# Side-chain replacements in an antibody Fv against a Bradyrhizobium protein

The binder covers a helix with charged side chains, a neighbouring strand and several loops on a ubiquitin-like protease family profile domain-containing protein from Bradyrhizobium. All structures and outcomes here are computed predictions, not experimental results.

Target sequence: MADFLFLPVNDASATDLNRRGSHWSFLLVDRRVRGRLVAYHYDSVLGYNDRFAATIAERVGANLQDAPISQQRNEYDCGVFVVDGTRALVSRLAAGPQPDLNLRNLVVDRRAL

Starting design: VH: QVQLQQSDAELVKPGASVKISCKASGYDFNLYHMHWVKQKPEQGLEWIGYIHPRFGTTKYNEKFKGKATLTADKSSSTAYMQLNSLTSEDSAVYFCKMGPPGYWGQGTTLTVSS VL: DIVMTQSQKFMSTSLGNRVSVTCKASQNIQIVLAWFQQKPGQSPKTLIYSASRRFSGVPDRFTGSGSGTDFTLTINNVQSEDLAEYFCQQYSSDPETFGGGTKLEIK

Modelled complex:
Amino acid sequence: MADFLFLPVNDASATDLNRRGSHWSFLLVDRRVRGRLVAYHYDSVLGYNDRFAATIAERVGANLQDAPISQQRNEYDCGVFVVDGTRALVSRLAAGPQPDLNLRNLVVDRRAL
Amino acid sequence: QVQLQQSDAELVKPGASVKISCKASGYDFNLYHMHWVKQKPEQGLEWIGYIHPRFGTTKYNEKFKGKATLTADKSSSTAYMQLNSLTSEDSAVYFCKMGPPGYWGQGTTLTVSS
Amino acid sequence: DIVMTQSQKFMSTSLGNRVSVTCKASQNIQIVLAWFQQKPGQSPKTLIYSASRRFSGVPDRFTGSGSGTDFTLTINNVQSEDLAEYFCQQYSSDPETFGGGTKLEIK
């Protein structure tokens, strides 16, 4: 069983036709403590995907927590934050057993995608 | 600095319609939903609904379907709420609010009086 | 509809004290909760979102805690400008709903 899972979060709803998918964020699920899973929600528009992140956390049996990440200033860069954010966290996880989960200073690069 | 500037107080007669505006500045208008909230002193705060300015999509509290119509004008960064068939029960302060997390407008007092 | 309950309608405290305002959701909303402050004659001001994240410009003496159904707004070192009504709101499920409010008086 992997210690960490990365899960995408989107604001689309199959049952609410007025809620079209327009924003991506992600979860890092920390499974290192059995029976006490924590899902860290990284959203470059804080608060936006909270309800969708909560649904996913419930489905995987995790307690949702908000996690710090730098904030996007436009309507279209959320995918860049997801890609660069997950790359940063994967790199930190590979480097040691106690990764820094704080993305407050994340610098995103659209051209690197 | 983020600001939501709402239109002035309205005094109207029962049966009329009113359109309240909420002009946004200091952030990307298309990035967040714009919500509308009703406040009466004895009844507290009620969520009316939202509009997503980028897509024009709306969601309404069932209680306000047919009463309220939400629109947005991206070119002027302005959201609108129209209230129809006004009665004294519609007398309240109405707020626009940027989606979570968010700033609040200053409120627009609506008085419906014969 | 998710019912948000603030069981204390009024609270009184003294300057410098710590006070806690509670809010209970009728079902699990994880952390999808906000707190607002409304001073007399003013519009609401966002204090907390995601249950514990302070909104921009909010002093760190305001803290939010809790998850699931039980939530607390804590005001440390209460100041005279904290005279206000405090509301919780869930934004987990439509319709979004507010608590009934807690009015804080400062002796």

Numbering is sequential along each chain, and residues without a heavy-chain or light-chain label belong to the target. Each variant is compared with its parent, the best design so far.

## Heavy-chain F55H+P100G + light-chain S92R

This variant shows improved predicted binding and becomes the parent. Light-chain S92 only grazes R51, whereas the arginine lies against A54, hydrogen-bonds to T55 and forms a salt bridge with E58. Both new heavy-chain residues make marginal contact, so the arginine is the likeliest contributor, though it is not tested alone.

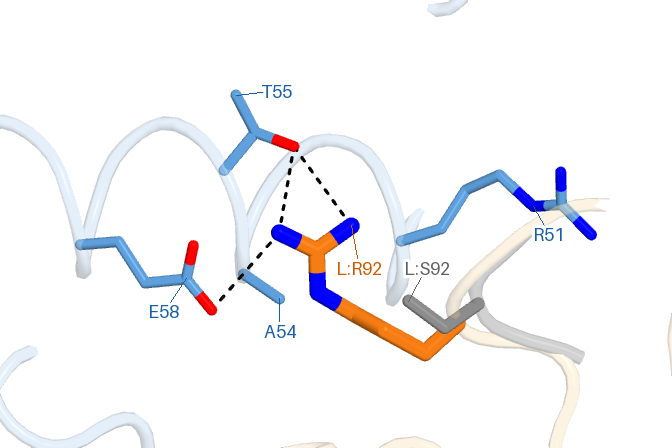
Light-chain S92R (old side chain gray, new orange) beside target R51, A54, T55 and E58 (blue). In every panel, a dashed line is a polar contact in that particular model; the text follows the consensus of the predictions, so the two can differ.

## Heavy-chain H52K+T57D

Relative to the parent, modelled binding is essentially unchanged, and the parent stays. The lysine trades a hydrogen bond to S22 for a salt bridge with D11, a gain that nearby positive R19 may offset. The aspartate hardly reaches R19.

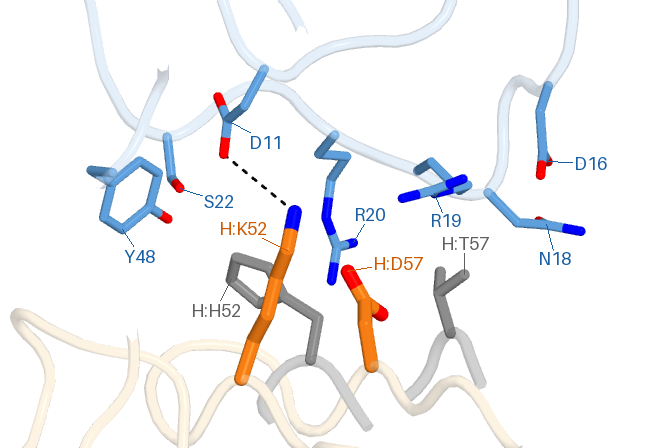
Heavy-chain H52K+T57D with target D11, R19 and S22.

## Heavy-chain L31M + light-chain V32P+D94E

Predicted affinity following these replacements turns out lower. The methionine gains packing against Q72, N74 and E75, and the glutamate preserves the R51 salt bridge. The proline exchanges R51 contact for A54 and may constrain its loop, but the contacts leave the cause unclear.

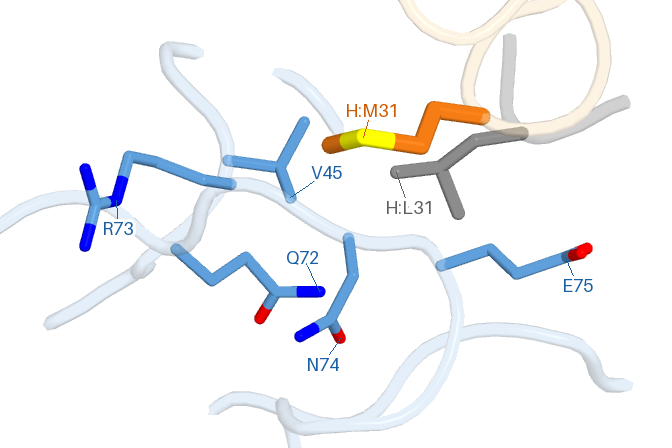
Heavy-chain L31M near target Q72, N74 and E75, with the old binder laid onto the new pose.

## Light-chain V32M+Y91E+D94Y

Against the parent, computed affinity is far lower. Light-chain Y91 loses its packing and hydrogen bond with D50, an acid likely to repel the incoming glutamate. The new tyrosine still contacts R51 but cannot form the aspartate's salt bridge, while the methionine keeps the valine's partners.

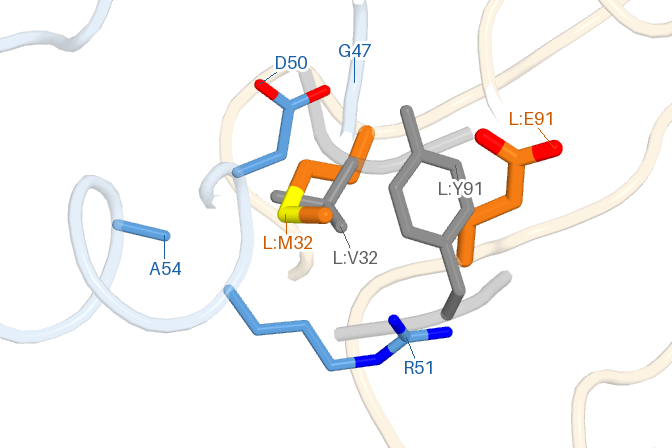
Light-chain V32M+Y91E with target D50 and R51.

## Light-chain Y49W+S50R+Y91W

This variant shows about the same predicted binding and is not kept. The arginine forms salt bridges with D50 and D66, light-chain W49 adds G47 contact, and light-chain W91 keeps a ring against D50. Losses elsewhere, including light-chain V32 against R51, may cancel these gains.

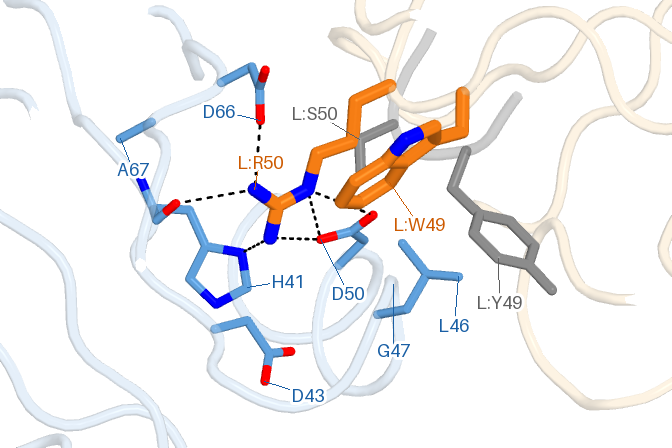
Light-chain Y49W+S50R with target L46, G47, D50 and D66.

## Heavy-chain Y27H + light-chain Q30E+I31V

Relative to the parent, modelled binding deteriorates. Light-chain Q30 hydrogen-bonds to the backbone of A62 and L64; glutamate loses these bonds and puts negative charge near E58. The shorter valine keeps L64 but loses Q65 and D66, probably adding to the cost. Heavy-chain position 27 makes no steady contact.

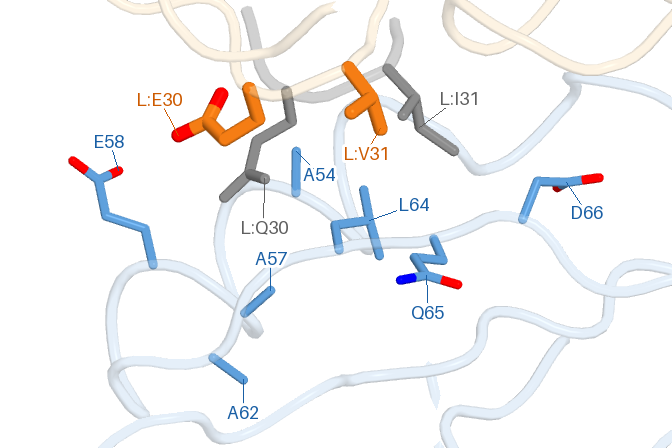
Light-chain Q30E+I31V with target E58, A62, L64 and D66.

## Heavy-chain H33P+H52K

Predicted affinity after this pair turns out similar, leaving the parent in place. The proline settles against Y48, which the histidine only brushes. The lysine again swaps S22 for D11 while approaching R19, apparently an even trade.

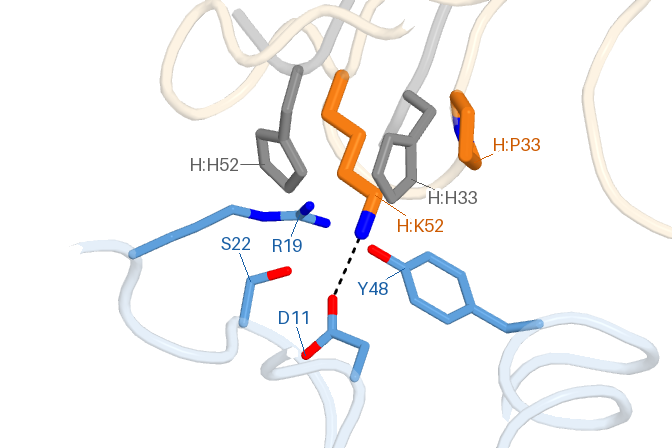
Heavy-chain H33P+H52K with target D11, R19 and Y48.

## Heavy-chain G100F + light-chain I31M

Computed affinity is lower than the parent's. The phenylalanine adds bulk but only skims L46, G47 and Y48. The methionine loses Q65, and light-chain S50 no longer rests on D66, suggesting a poorer fit along the strand.

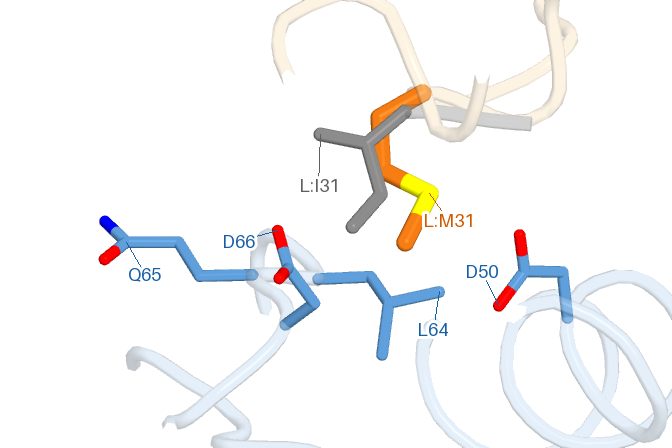
Light-chain I31M with target L64, Q65 and D66.

## Heavy-chain H55D+G100P + light-chain Q30H

This variant shows little change in predicted binding and is set aside. The new histidine gives up the glutamine's backbone hydrogen bonds and lies against A54 and E58. The aspartate has no steady partner and the restored proline makes only faint contact, which may explain why both are tolerated.

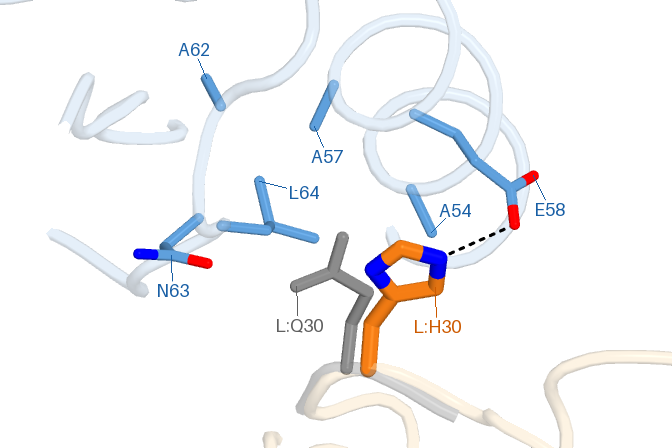
Light-chain Q30H with target A54, E58, A62 and L64.

## Light-chain I31T+R53A+S93Q

Modelled binding stays near that of the parent, which is retained. The threonine replaces packing along the strand with a hydrogen bond to the L64 backbone. The alanine loses the D66 salt bridge but still touches that residue, and the glutamine remains peripheral. The bridge appears dispensable in this combination.

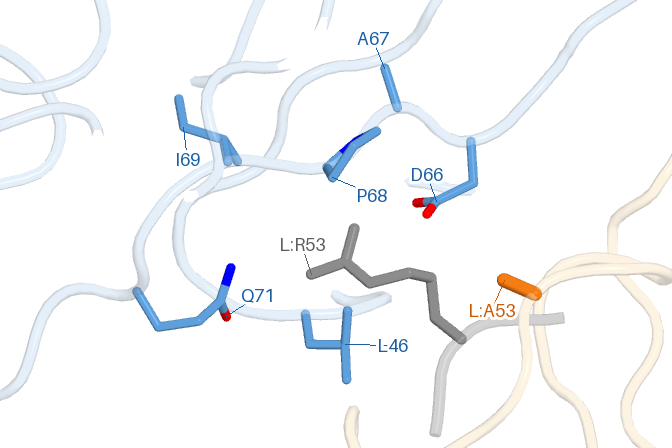
Light-chain R53A with target L46, D66 and P68.

## Heavy-chain R54A+H55K + light-chain Q30H

Predicted affinity following these replacements is about the same, so the parent stays. Heavy-chain R54 has little contact to lose in this parent, and the lysine gains a hydrogen bond to the R20 backbone. Light-chain H30 bonds to E58 instead of the target backbone, plausibly a balanced exchange.

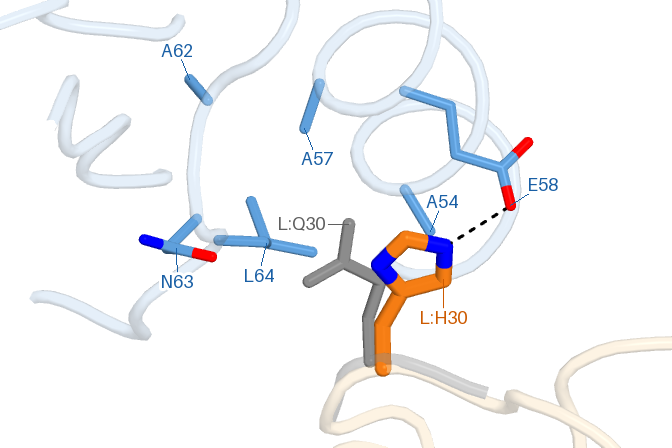
Light-chain Q30H beside target A54, E58 and L64.

## Light-chain Q30H+Y49V

Against the parent, computed affinity is higher, and both replacements are carried forward. The histidine again bonds to E58, and the valine keeps the tyrosine's L46 contact. Heavy-chain G100 gains backbone-to-backbone hydrogen bonds with G47 and Y48. Since earlier variants with this histidine are neutral, the smaller framework residue may help by letting the loops settle together.

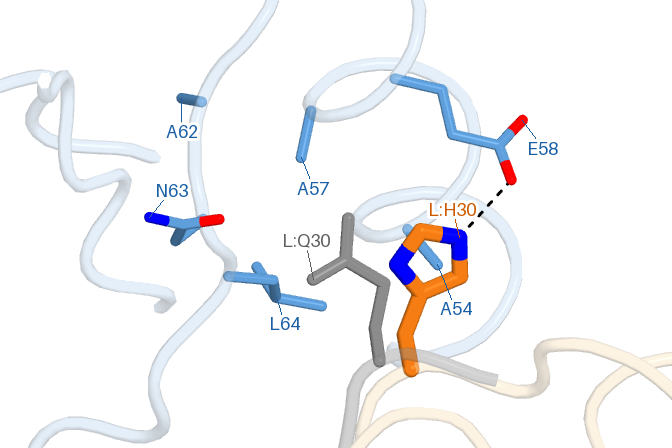
Light-chain Q30H near target A54, E58 and A62.

## Light-chain V49L+R53Y

Relative to the new parent, modelled binding weakens. Both residues still touch L46, but the tyrosine loses the D66 salt bridge and P68 contact, and the heavy-chain G100 backbone bonds disappear. An earlier variant tolerates losing that bridge, so the combined losses are a likelier explanation.

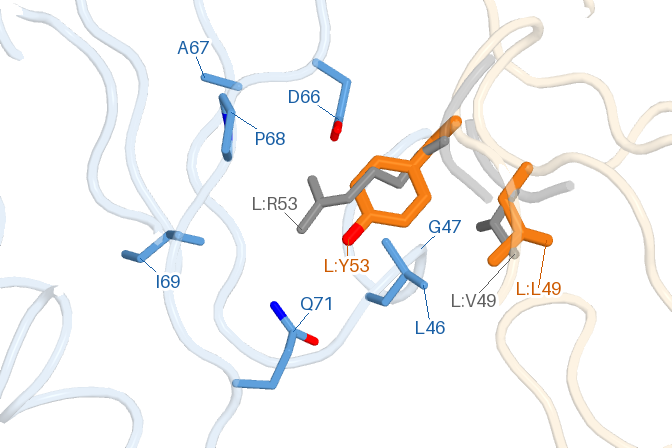
Light-chain V49L+R53Y with target L46, D66 and P68.

## Heavy-chain Y32T+P101R + light-chain D94N

Predicted affinity turns out higher, and this variant becomes the parent. The threonine contacts Y48 where the tyrosine meets V45, and heavy-chain R54 gains hydrogen bonds to the S22 and E75 backbones. These gains may outweigh several apparent costs: the new arginine approaches positive R51, the asparagine reduces an R51 salt bridge to a hydrogen bond, and the heavy-chain G100 backbone bonds vanish. No single replacement can be credited.

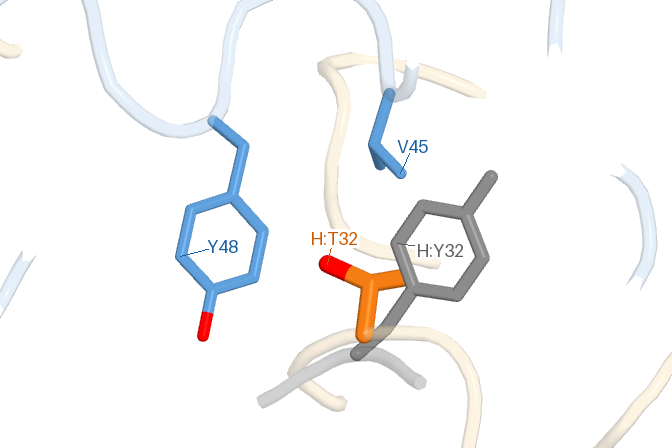
Heavy-chain Y32T with target V45 and Y48.

## Heavy-chain R54Q+G100L + light-chain H30Y

This variant shows reduced predicted binding. The glutamine hydrogen-bonds to E75 but lacks the arginine's salt bridge and backbone bonds. The tyrosine gains L64 contact while losing the E58 hydrogen bond, and the leucine meets G47. Added packing seems not to repay the lost polar contacts.

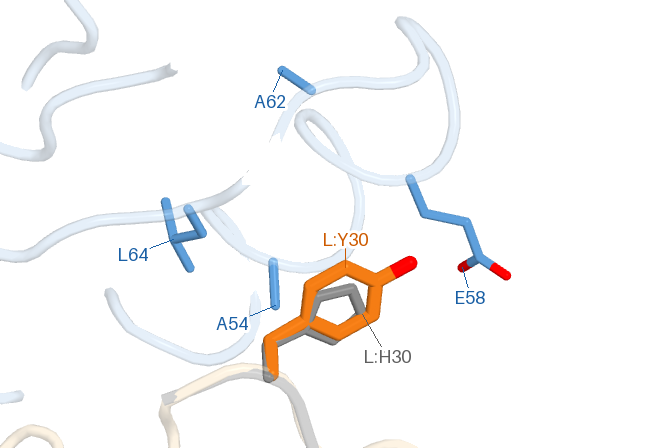
Light-chain H30Y with target A54, E58 and L64.

## Heavy-chain R54Y + light-chain V49F+Y91R

Relative to the parent, modelled binding deteriorates. Heavy-chain Y54 lies against R20 and G21, abandoning S22 and E75. Light-chain R91 bonds to the G47 backbone but loses D50 despite their opposite charges, while the phenylalanine keeps L46. Either loss could account for the decline.

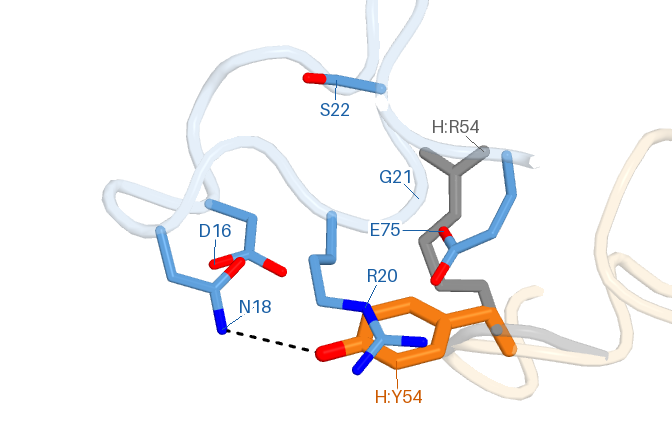
Heavy-chain R54Y with target R20, G21, S22 and E75.

## Light-chain V49I+S50N

Predicted affinity after this pair turns out similar, and the parent stands. The isoleucine preserves L46 contact, and the asparagine keeps the D50 hydrogen bond while adding another to D66. Lost packing by light-chain R53 and Y91 may offset that gain.

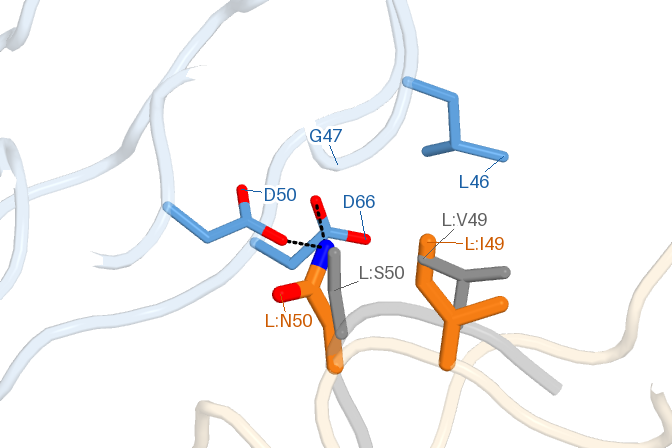
Light-chain V49I+S50N with target L46, D50 and D66.

## The final design and what the predictions favor

The best design carries heavy-chain Y32T+F55H+P100G+P101R and light-chain Q30H+Y49V+S92R+D94N. Its predicted binding is far better than the starting design's, and its interface is modelled with confidence.

Final design: VH: QVQLQQSDAELVKPGASVKISCKASGYDFNLTHMHWVKQKPEQGLEWIGYIHPRHGTTKYNEKFKGKATLTADKSSSTAYMQLNSLTSEDSAVYFCKMGGRGYWGQGTTLTVSS VL: DIVMTQSQKFMSTSLGNRVSVTCKASQNIHIVLAWFQQKPGQSPKTLIVSASRRFSGVPDRFTGSGSGTDFTLTINNVQSEDLAEYFCQQYRSNPETFGGGTKLEIK

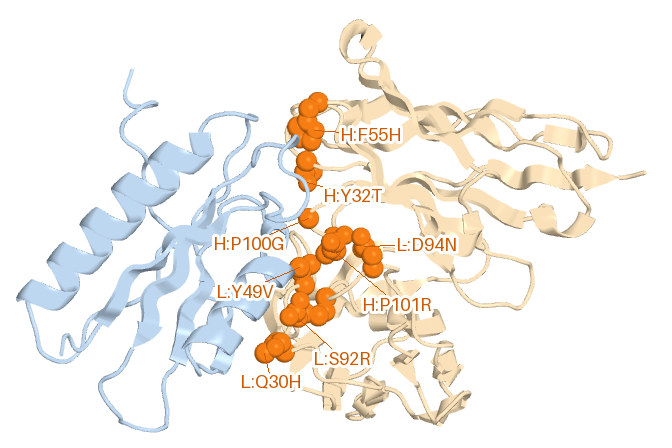
The final complex, with the target pale blue, the binder pale orange and changed side chains as orange spheres.

Because replacements come in groups, preferences at single positions are inferences. On the helix, the predictions favor an aromatic ring at light-chain 91 against D50, arginine at light-chain 92 reaching T55 and E58, and a hydrogen-bonding residue such as histidine at light-chain 30. R51 pairs with light-chain E96, and a neutral amide suffices at light-chain 94.

Along the strand, light-chain I31 supplies packing, while light-chain S50 and R53 engage D66. At the loops, the predictions favor a compact branched residue at light-chain 49 beside L46, heavy-chain T32, H33 and H52 around Y48, and heavy-chain R54 spanning S22 and E75.

Features to avoid, because they appear in variants with weaker predicted binding, include either charge at light-chain 91, an acid at light-chain 30, bulk at heavy-chain 100 and loss of heavy-chain R54 once it is engaged. An added salt bridge alone does not ensure a predicted gain, particularly when it displaces existing contacts or sits beside a like charge.